The surface that the binder covered on the bacterial antitoxin HigA-1 was mostly helical, a patch of hydrophobic side chains bordered by charged residues and loops. The starting design, an 86-residue minibinder, laid its β-strands across this patch. All structures and outcomes here came from model predictions, and none from experiment.

Target sequence: MAKKKKKQKDPSLLIHPGEILKSEFLDPMGISMYRLAKSIGVPQTRISNICLGRTSITADTALRLGKFFNMEPEFWSNLQTRYEFDLVLIENGDMLDGIETYQAA

Starting binder sequence: MRLRVRIVLASYFPEHDIPYFDVQLLDDEDGEFIFIAVRGKEARLYANGYPIKTFDAKVKQDGNTFKVHLKNEDDEISIEATIKPN

At the outset, binder Phe13, Tyr20, Phe33 and Phe35 covered a stretch that included target Ile20, Phe25, Met29 and Phe75. Binder Arg39, Arg44 and Tyr46 converged on target Glu24. Each step mutated the parent, meaning the best binder so far, and was compared with it.

The first step, Ile7Val, was predicted to be unfavorable for binding HigA-1. Binder Ile7, in the first strand, had no persistent contact with the target, and the variant could not be placed reliably. Losing a methyl group may have disturbed the binder's own packing, but the contacts offered no explanation. Ile7 stayed.

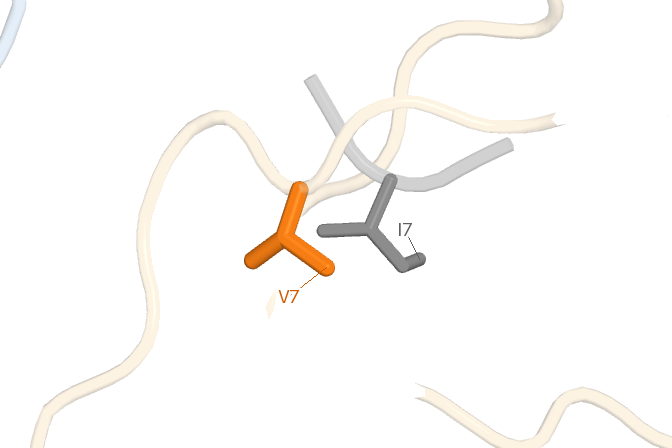
Ile7Val overlaid on the parent's pose, with the old side chain gray, the new one orange, and no target residue (blue in the close-ups) near enough to draw. Here and below, any dashes link polar atoms that lie close in one sampled model; the text goes by what most predictions agree on, which may be fewer bonds.

Glu29Pro was much stronger than the parent in predicted binding. The glutamate, in a binder loop, had made no lasting contact, whereas the proline rested against target Lys4, and the pose shifted. Binder Leu9 gained target Glu74 and Phe75, and binder Ser11 settled against target Met71. Meanwhile, binder His16 lost its hydrogen bond to the target Met29 backbone, and binder Ile18 and Tyr20 left target Pro28 and Met71, respectively. Proline restricts the backbone, so a stiffer loop may have favored the new seating. This variant became the parent.

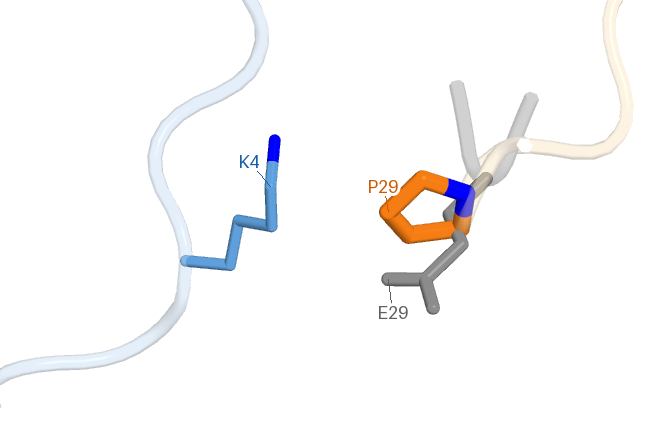
Glu29Pro beside target Lys4, with the old binder overlaid on the new pose.

With Asn48Arg in place, the binder was modelled to hold the target far more loosely. Asn48, in the loop before the fifth strand, had lain against target Leu14 and hydrogen-bonded to target Asp86 and the Ile15 backbone. Arginine formed a salt bridge with Asp86 but gave up Leu14 and Ile15, and the binder's first strand also lost contacts. The short amide apparently bridged two parts of the target in a way that a long cation could not. Asn48 was retained.

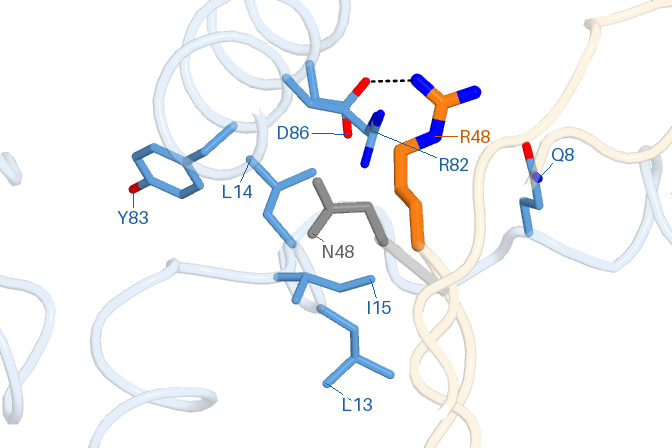
Asn48Arg with target Leu14, Ile15, Arg82 and Asp86.

For Gly49Trp, predicted binding went down. The backbone of binder Gly49 had hydrogen-bonded to the backbones of target Asp10 and Leu13. Tryptophan added contacts with target Lys7, Leu13, Leu14 and Ile90, but the Asp10 bond disappeared and the pose moved. Binder Asp30 and Glu32 paired with target Lys4, while binder Leu9 and Ser11 lost ground. Glycine probably allowed a close backbone approach that was worth more than the added bulk, and it was kept.

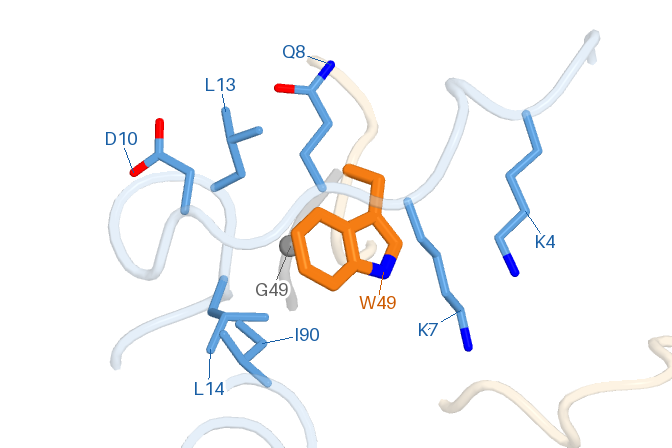
Gly49Trp with target Lys7, Asp10, Leu13, Leu14 and Ile90.

Phe35Val, checked in silico, looked like a major downgrade. From the binder's third strand, Phe35 had reached target Ile20, Glu24, Phe25 and Phe75. Valine held Phe75 and picked up target Leu79 but lost the rest, and binder Tyr20 came away from target Met29. Valine is hydrophobic and suits a strand, yet it seemed too short to fill this hollow. The parent was unchanged.

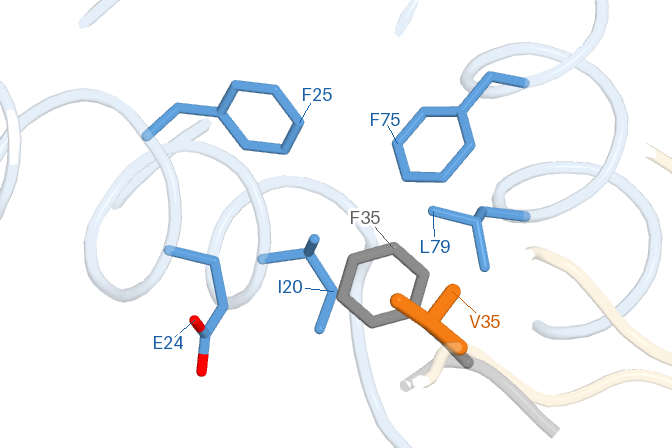
Phe35Val with target Ile20, Glu24, Phe25, Phe75 and Leu79.

The Tyr20Val/Tyr50Phe/Pro51Gly substitutions enhanced predicted affinity. In the binder's second strand, Tyr20 had touched target Glu24, Phe25 and Met29 and hydrogen-bonded to the Glu24 backbone. Valine instead sat against target Phe25 and Phe75, and binder Ile18 gained target Met29. In the fifth strand, Phe50 gave up the tyrosine's hydrogen bond to the target Lys7 backbone but lay along Lys7, Gln8 and Lys9. Gly51 only grazed target Leu13, where proline had made firm contact, and binder Pro29 left target Lys4. Better nonpolar fit may have outweighed the lost hydrogen bonds, though no single mutation could be credited. All three were carried into the new parent.

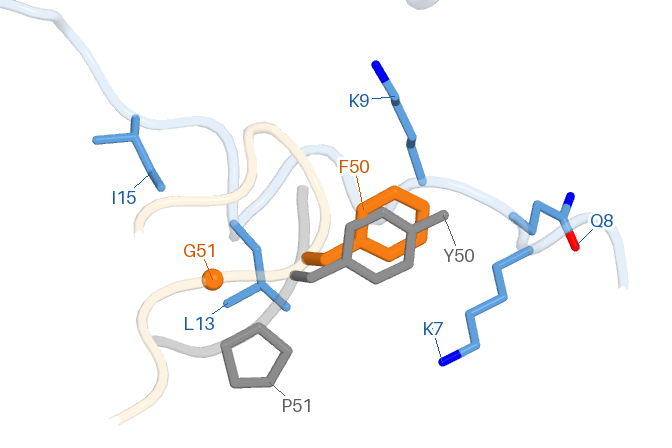
Tyr50Phe and Pro51Gly with target Lys7, Gln8, Lys9, Leu13 and Ile15.

Glu32Asp/Ala47Ile/Gly51Ser was computed to be highly unfavorable. Binder Glu32, in a loop, had formed a salt bridge with target Lys9 while sitting near the like charge of target Asp86. Binder Ala47 and Gly51 had only brushed target Leu13 and Ile15. The variant had no dependable pose, so a shortened salt bridge or crowding near Leu13 remained conjectures. It was discarded.

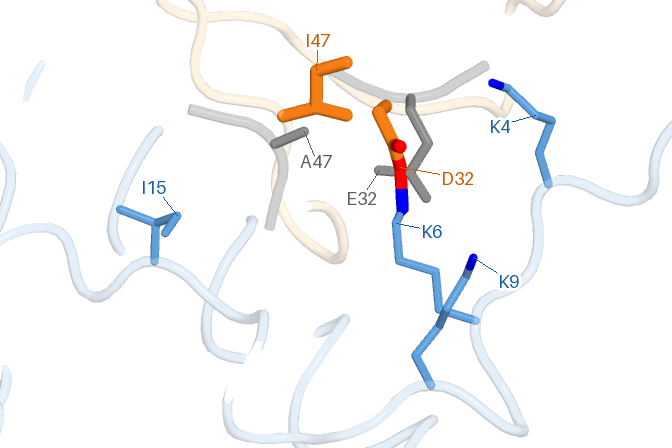
Glu32Asp and Ala47Ile with target Lys4, Lys6, Lys9 and Ile15.

Against the parent, Phe50Glu was weaker in the prediction. Glutamate made a salt bridge with target Lys7 but lost the ring's contacts with target Gln8 and Lys9, and binder Ile18 slipped off target Met29. Lysines carry long hydrocarbon stems, and a flat ring along them appeared to serve better than an exposed charge pair. Phe50 remained.

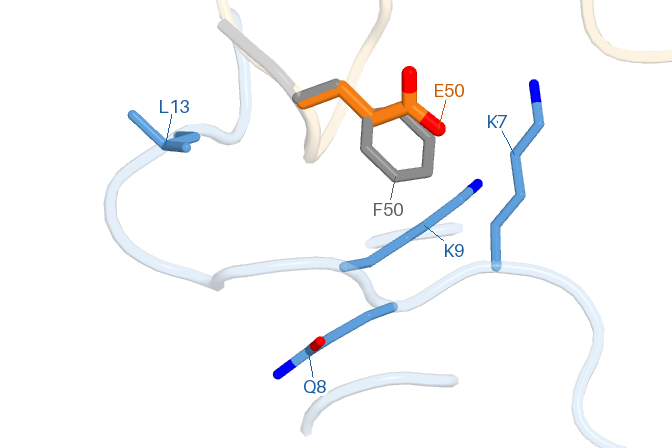
Phe50Glu with target Lys7, Gln8, Lys9 and Leu13.

Once Ala10Met/Asp27Glu/Asp30Ile was introduced, the binder was expected to bind much more loosely. Binder Ala10 in the first strand and Asp30 in a loop had skimmed target Phe75 and Lys6, respectively, and none of the new side chains engaged the target. Elsewhere, binder Ser11, Phe13 and Phe35 lost target Phe75, Met71 and Phe25, in that order. The damage seemed indirect and could not be assigned to one mutation. The set was dropped.

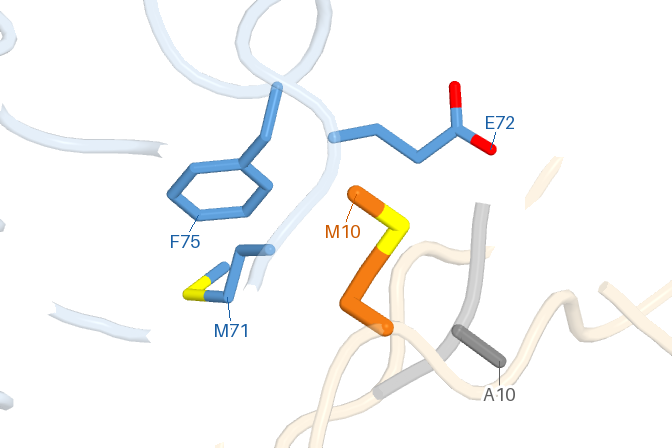
Ala10Met with target Met71, Glu72 and Phe75.

With Leu3Tyr/Asp27Ala/Asn48Phe, computed binding fell sharply. Binder loop positions 3 and 27 stayed clear of the target. Phe48 leaned on target Ile15 and Leu79 and made a backbone hydrogen bond to target Lys9, but the asparagine's bonds to Ile15 and Asp86 vanished, as did the salt bridge from binder Glu32. This agreed with the arginine result in suggesting a need for a small polar residue at 48, although the other mutations may have contributed. None was kept.

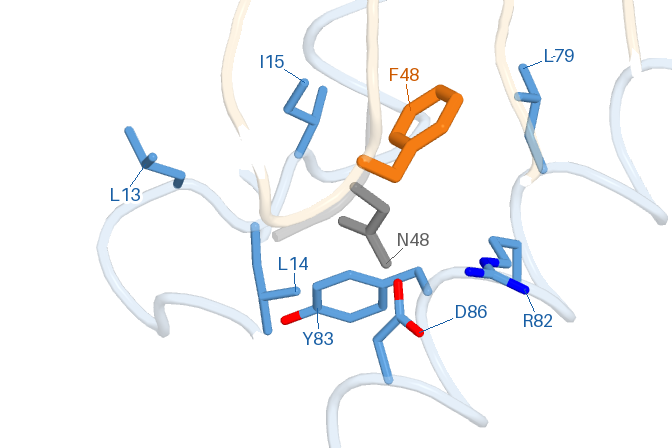
Asn48Phe with target Leu14, Ile15, Leu79 and Asp86.

Phe21Trp/Asp22Phe/Phe35Glu looked like a large downgrade in the model. In the binder's second strand, Trp21 made no lasting contact, and Phe22 traded the aspartate's salt bridge with target Arg82 for contacts with target Glu24, Phe25 and Phe75. Binder Glu35 retained only target Phe75, losing Ile20, Phe25 and Leu79, and the pose shifted. A carboxylate in that hydrophobic hollow was a likely cost, which the new ring at 22 did not appear to offset. The parent stood.

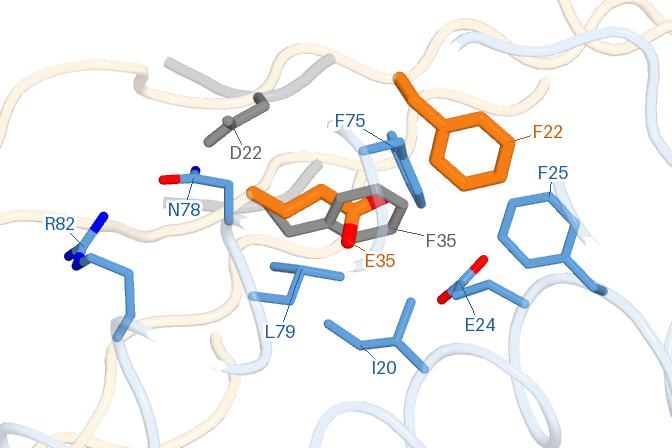
Phe35Glu and Asp22Phe with target Ile20, Phe25, Phe75, Leu79 and Arg82.

The Phe13Tyr/Asp28His/Asn86Met substitutions greatly reduced predicted affinity. Phe13, in the binder's first strand, had nestled among target Phe25, Met29, Phe69 and Met71, and tyrosine lost Phe25. Binder loop position 28 made no contact in either form. At the binder's C-terminus, Met86 spread over target Asn70, Met71 and Glu72 but lacked the asparagine's hydrogen bond to the Asn70 backbone. Either loss could have mattered, and the variant was set aside.

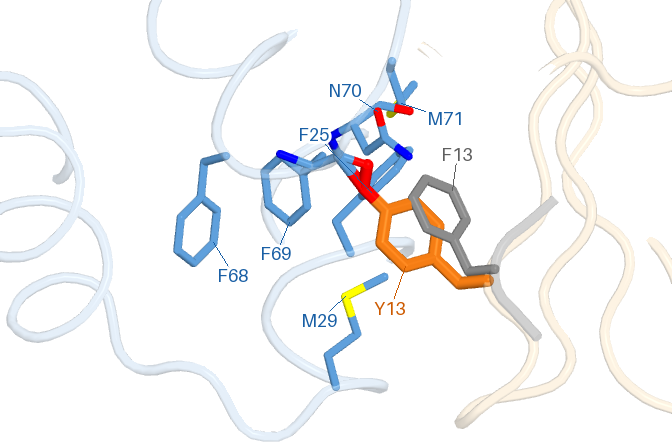
Phe13Tyr with target Phe25, Met29, Phe69 and Met71.

Leu9Met/Phe13Tyr/Glu32Ala was predicted to be strongly unfavorable. Binder Met9 kept the leucine's contacts with target Glu74 and Phe75 but not Glu72. Tyr13 this time held target Phe25 and hydrogen-bonded to the Phe69 backbone in place of packing against that residue. Binder Ala32 removed both the salt bridge to target Lys9 and the repulsion from target Asp86. Binder Ile18 and Val20 also lost target Met29 and Phe25, respectively. Both Tyr13 variants had fared poorly, hinting that the hydroxyl was unwelcome, but neither isolated it. These mutations were not adopted.

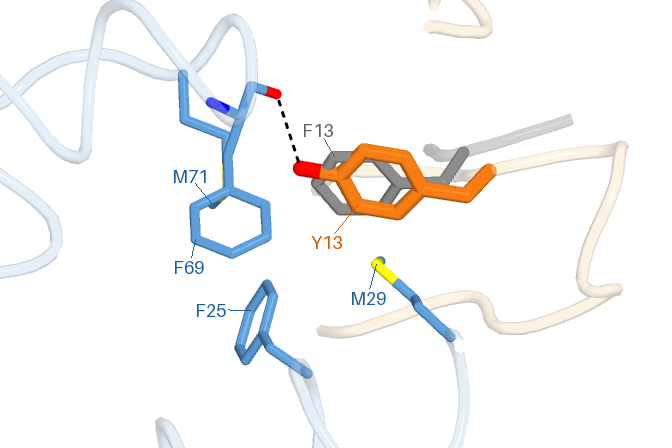
Phe13Tyr with target Phe25, Met29, Phe69 and Met71.

Relative to the parent, Asp27Lys/Arg39Val/Tyr46Glu was far weaker in modelled binding. Binder Asp27 had been free of the target. Arg39, in the binder's third strand, had formed a salt bridge with target Glu24 and touched Pro28. Tyr46, in the fourth, had hydrogen-bonded to the same glutamate while covering target Ile15 and Ile20. No trustworthy pose emerged, but removing two partners of Glu24 and putting an acid beside it was a plausible cause. The parent carried on.

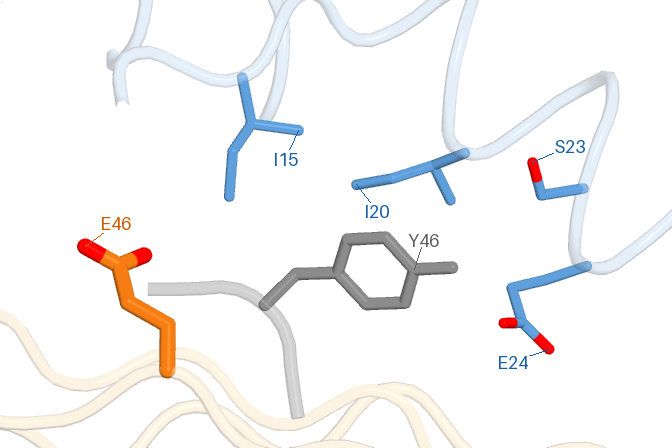
Tyr46Glu overlaid on the parent's pose, with target Ile15, Ile20, Ser23 and Glu24.

With Asp30Glu, the binder was predicted to bind about as before. The longer side chain turned a glancing contact with target Lys6 into a fuller one, and binder Phe35 and Asn48 added contacts with target Glu24 and Asp86, respectively. This loop position apparently tolerated either acid, and Asp30 was left in place.

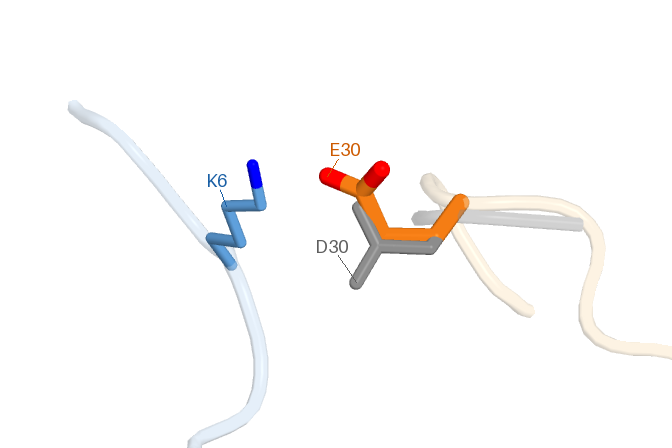
Asp30Glu beside target Lys6.

For Ser11Thr/Asp22Glu/Asn86Glu, expected binding dropped steeply. Binder Thr11 touched target Met71 and Phe75, as serine had. Binder Glu22 kept its charge yet lost the salt bridge to target Arg82, turning to target Phe75 and Asn78. Binder Glu86 lost the hydrogen bond to the target Asn70 backbone, and binder Ile18 and Val20 again shed hydrophobic contacts. Side-chain length may have mattered as much as charge at 22, though the mutations were not separated. The set was rejected.

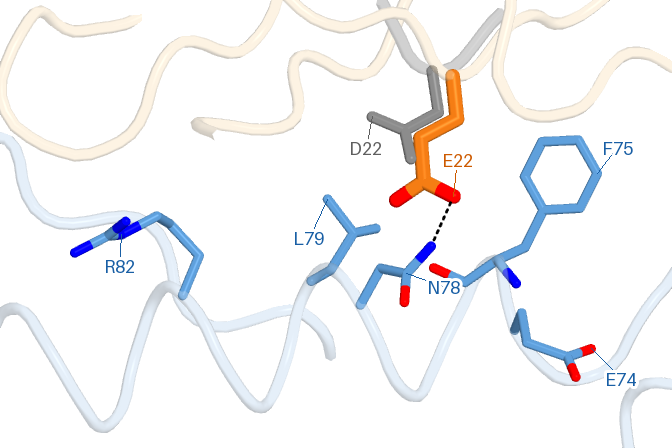
Asp22Glu with target Phe75, Asn78 and Arg82.

Phe35Tyr/Arg44Ile/Phe50Leu, examined in silico, looked like a severe downgrade. It added a hydroxyl to the binder ring that faced target Ile20, Phe25, Phe75 and Leu79. It also removed the fourth-strand arginine paired with target Glu24 and replaced the ring lying along target Lys7 to Lys9. Any of these could have hurt, and the complex was too uncertain to show which. The parent was retained.

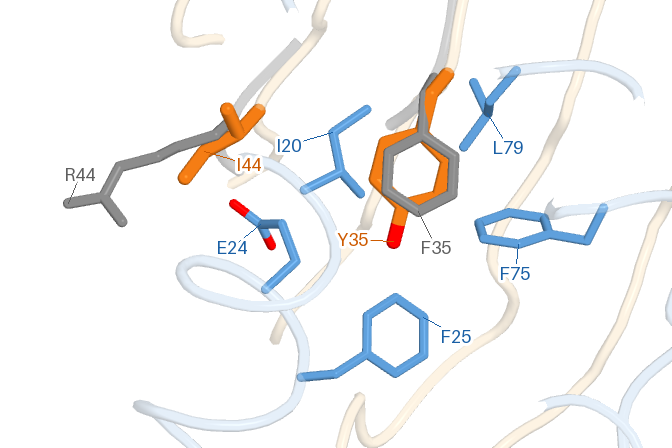
Phe35Tyr and Arg44Ile with target Ile20, Glu24, Phe25, Phe75 and Leu79.

The best design overall was Tyr20Val/Glu29Pro/Tyr50Phe/Pro51Gly. It was predicted to bind far better than the starting design, with a confidently modelled interface.

Final binder sequence: MRLRVRIVLASYFPEHDIPVFDVQLLDDPDGEFIFIAVRGKEARLYANGFGIKTFDAKVKQDGNTFKVHLKNEDDEISIEATIKPN

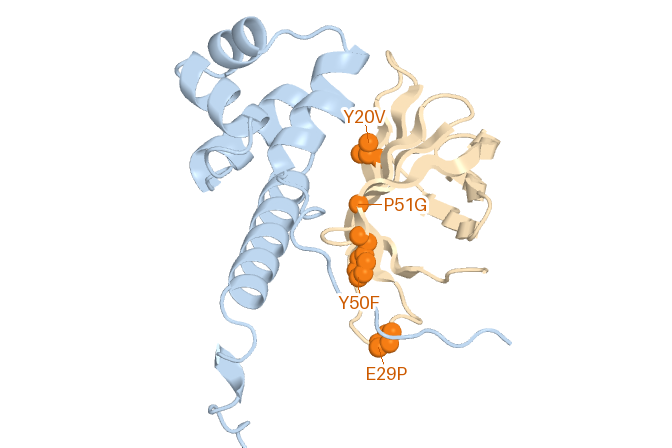
The final complex, with the target pale blue, the binder pale orange and the side chains that differ from the start shown as orange spheres.

The predictions favored a binder that covered the target's hydrophobic patch with nonpolar side chains. Binder Phe35, facing target Ile20, Phe25, Phe75 and Leu79, had the clearest support, with binder Leu9, Phe13, Ile18 and Val20 completing the cover. Near the target's N-terminus, they favored a small hydrogen-bonding asparagine at binder position 48, glycine at 49 for backbone pairing, and an aromatic ring at 50. Proline in the binder loop at 29 brought the largest gain, despite ending without a target contact.

Around the rim, the favored design met target Glu24 with binder Arg39, Arg44 and Tyr46, target Arg82 with binder Asp22, target Lys9 with binder Glu32, and target Asn70 with binder Asn86. These were changed only in combinations, so their individual worth was less certain. The predictions argued against shrinking Phe35, placing bulk at 48 or 49, trading the ring at 50 for a salt bridge, and trimming Ile7 even though it lay off the interface. More tentatively, they disfavored hydroxyls or charges at 13 and 35.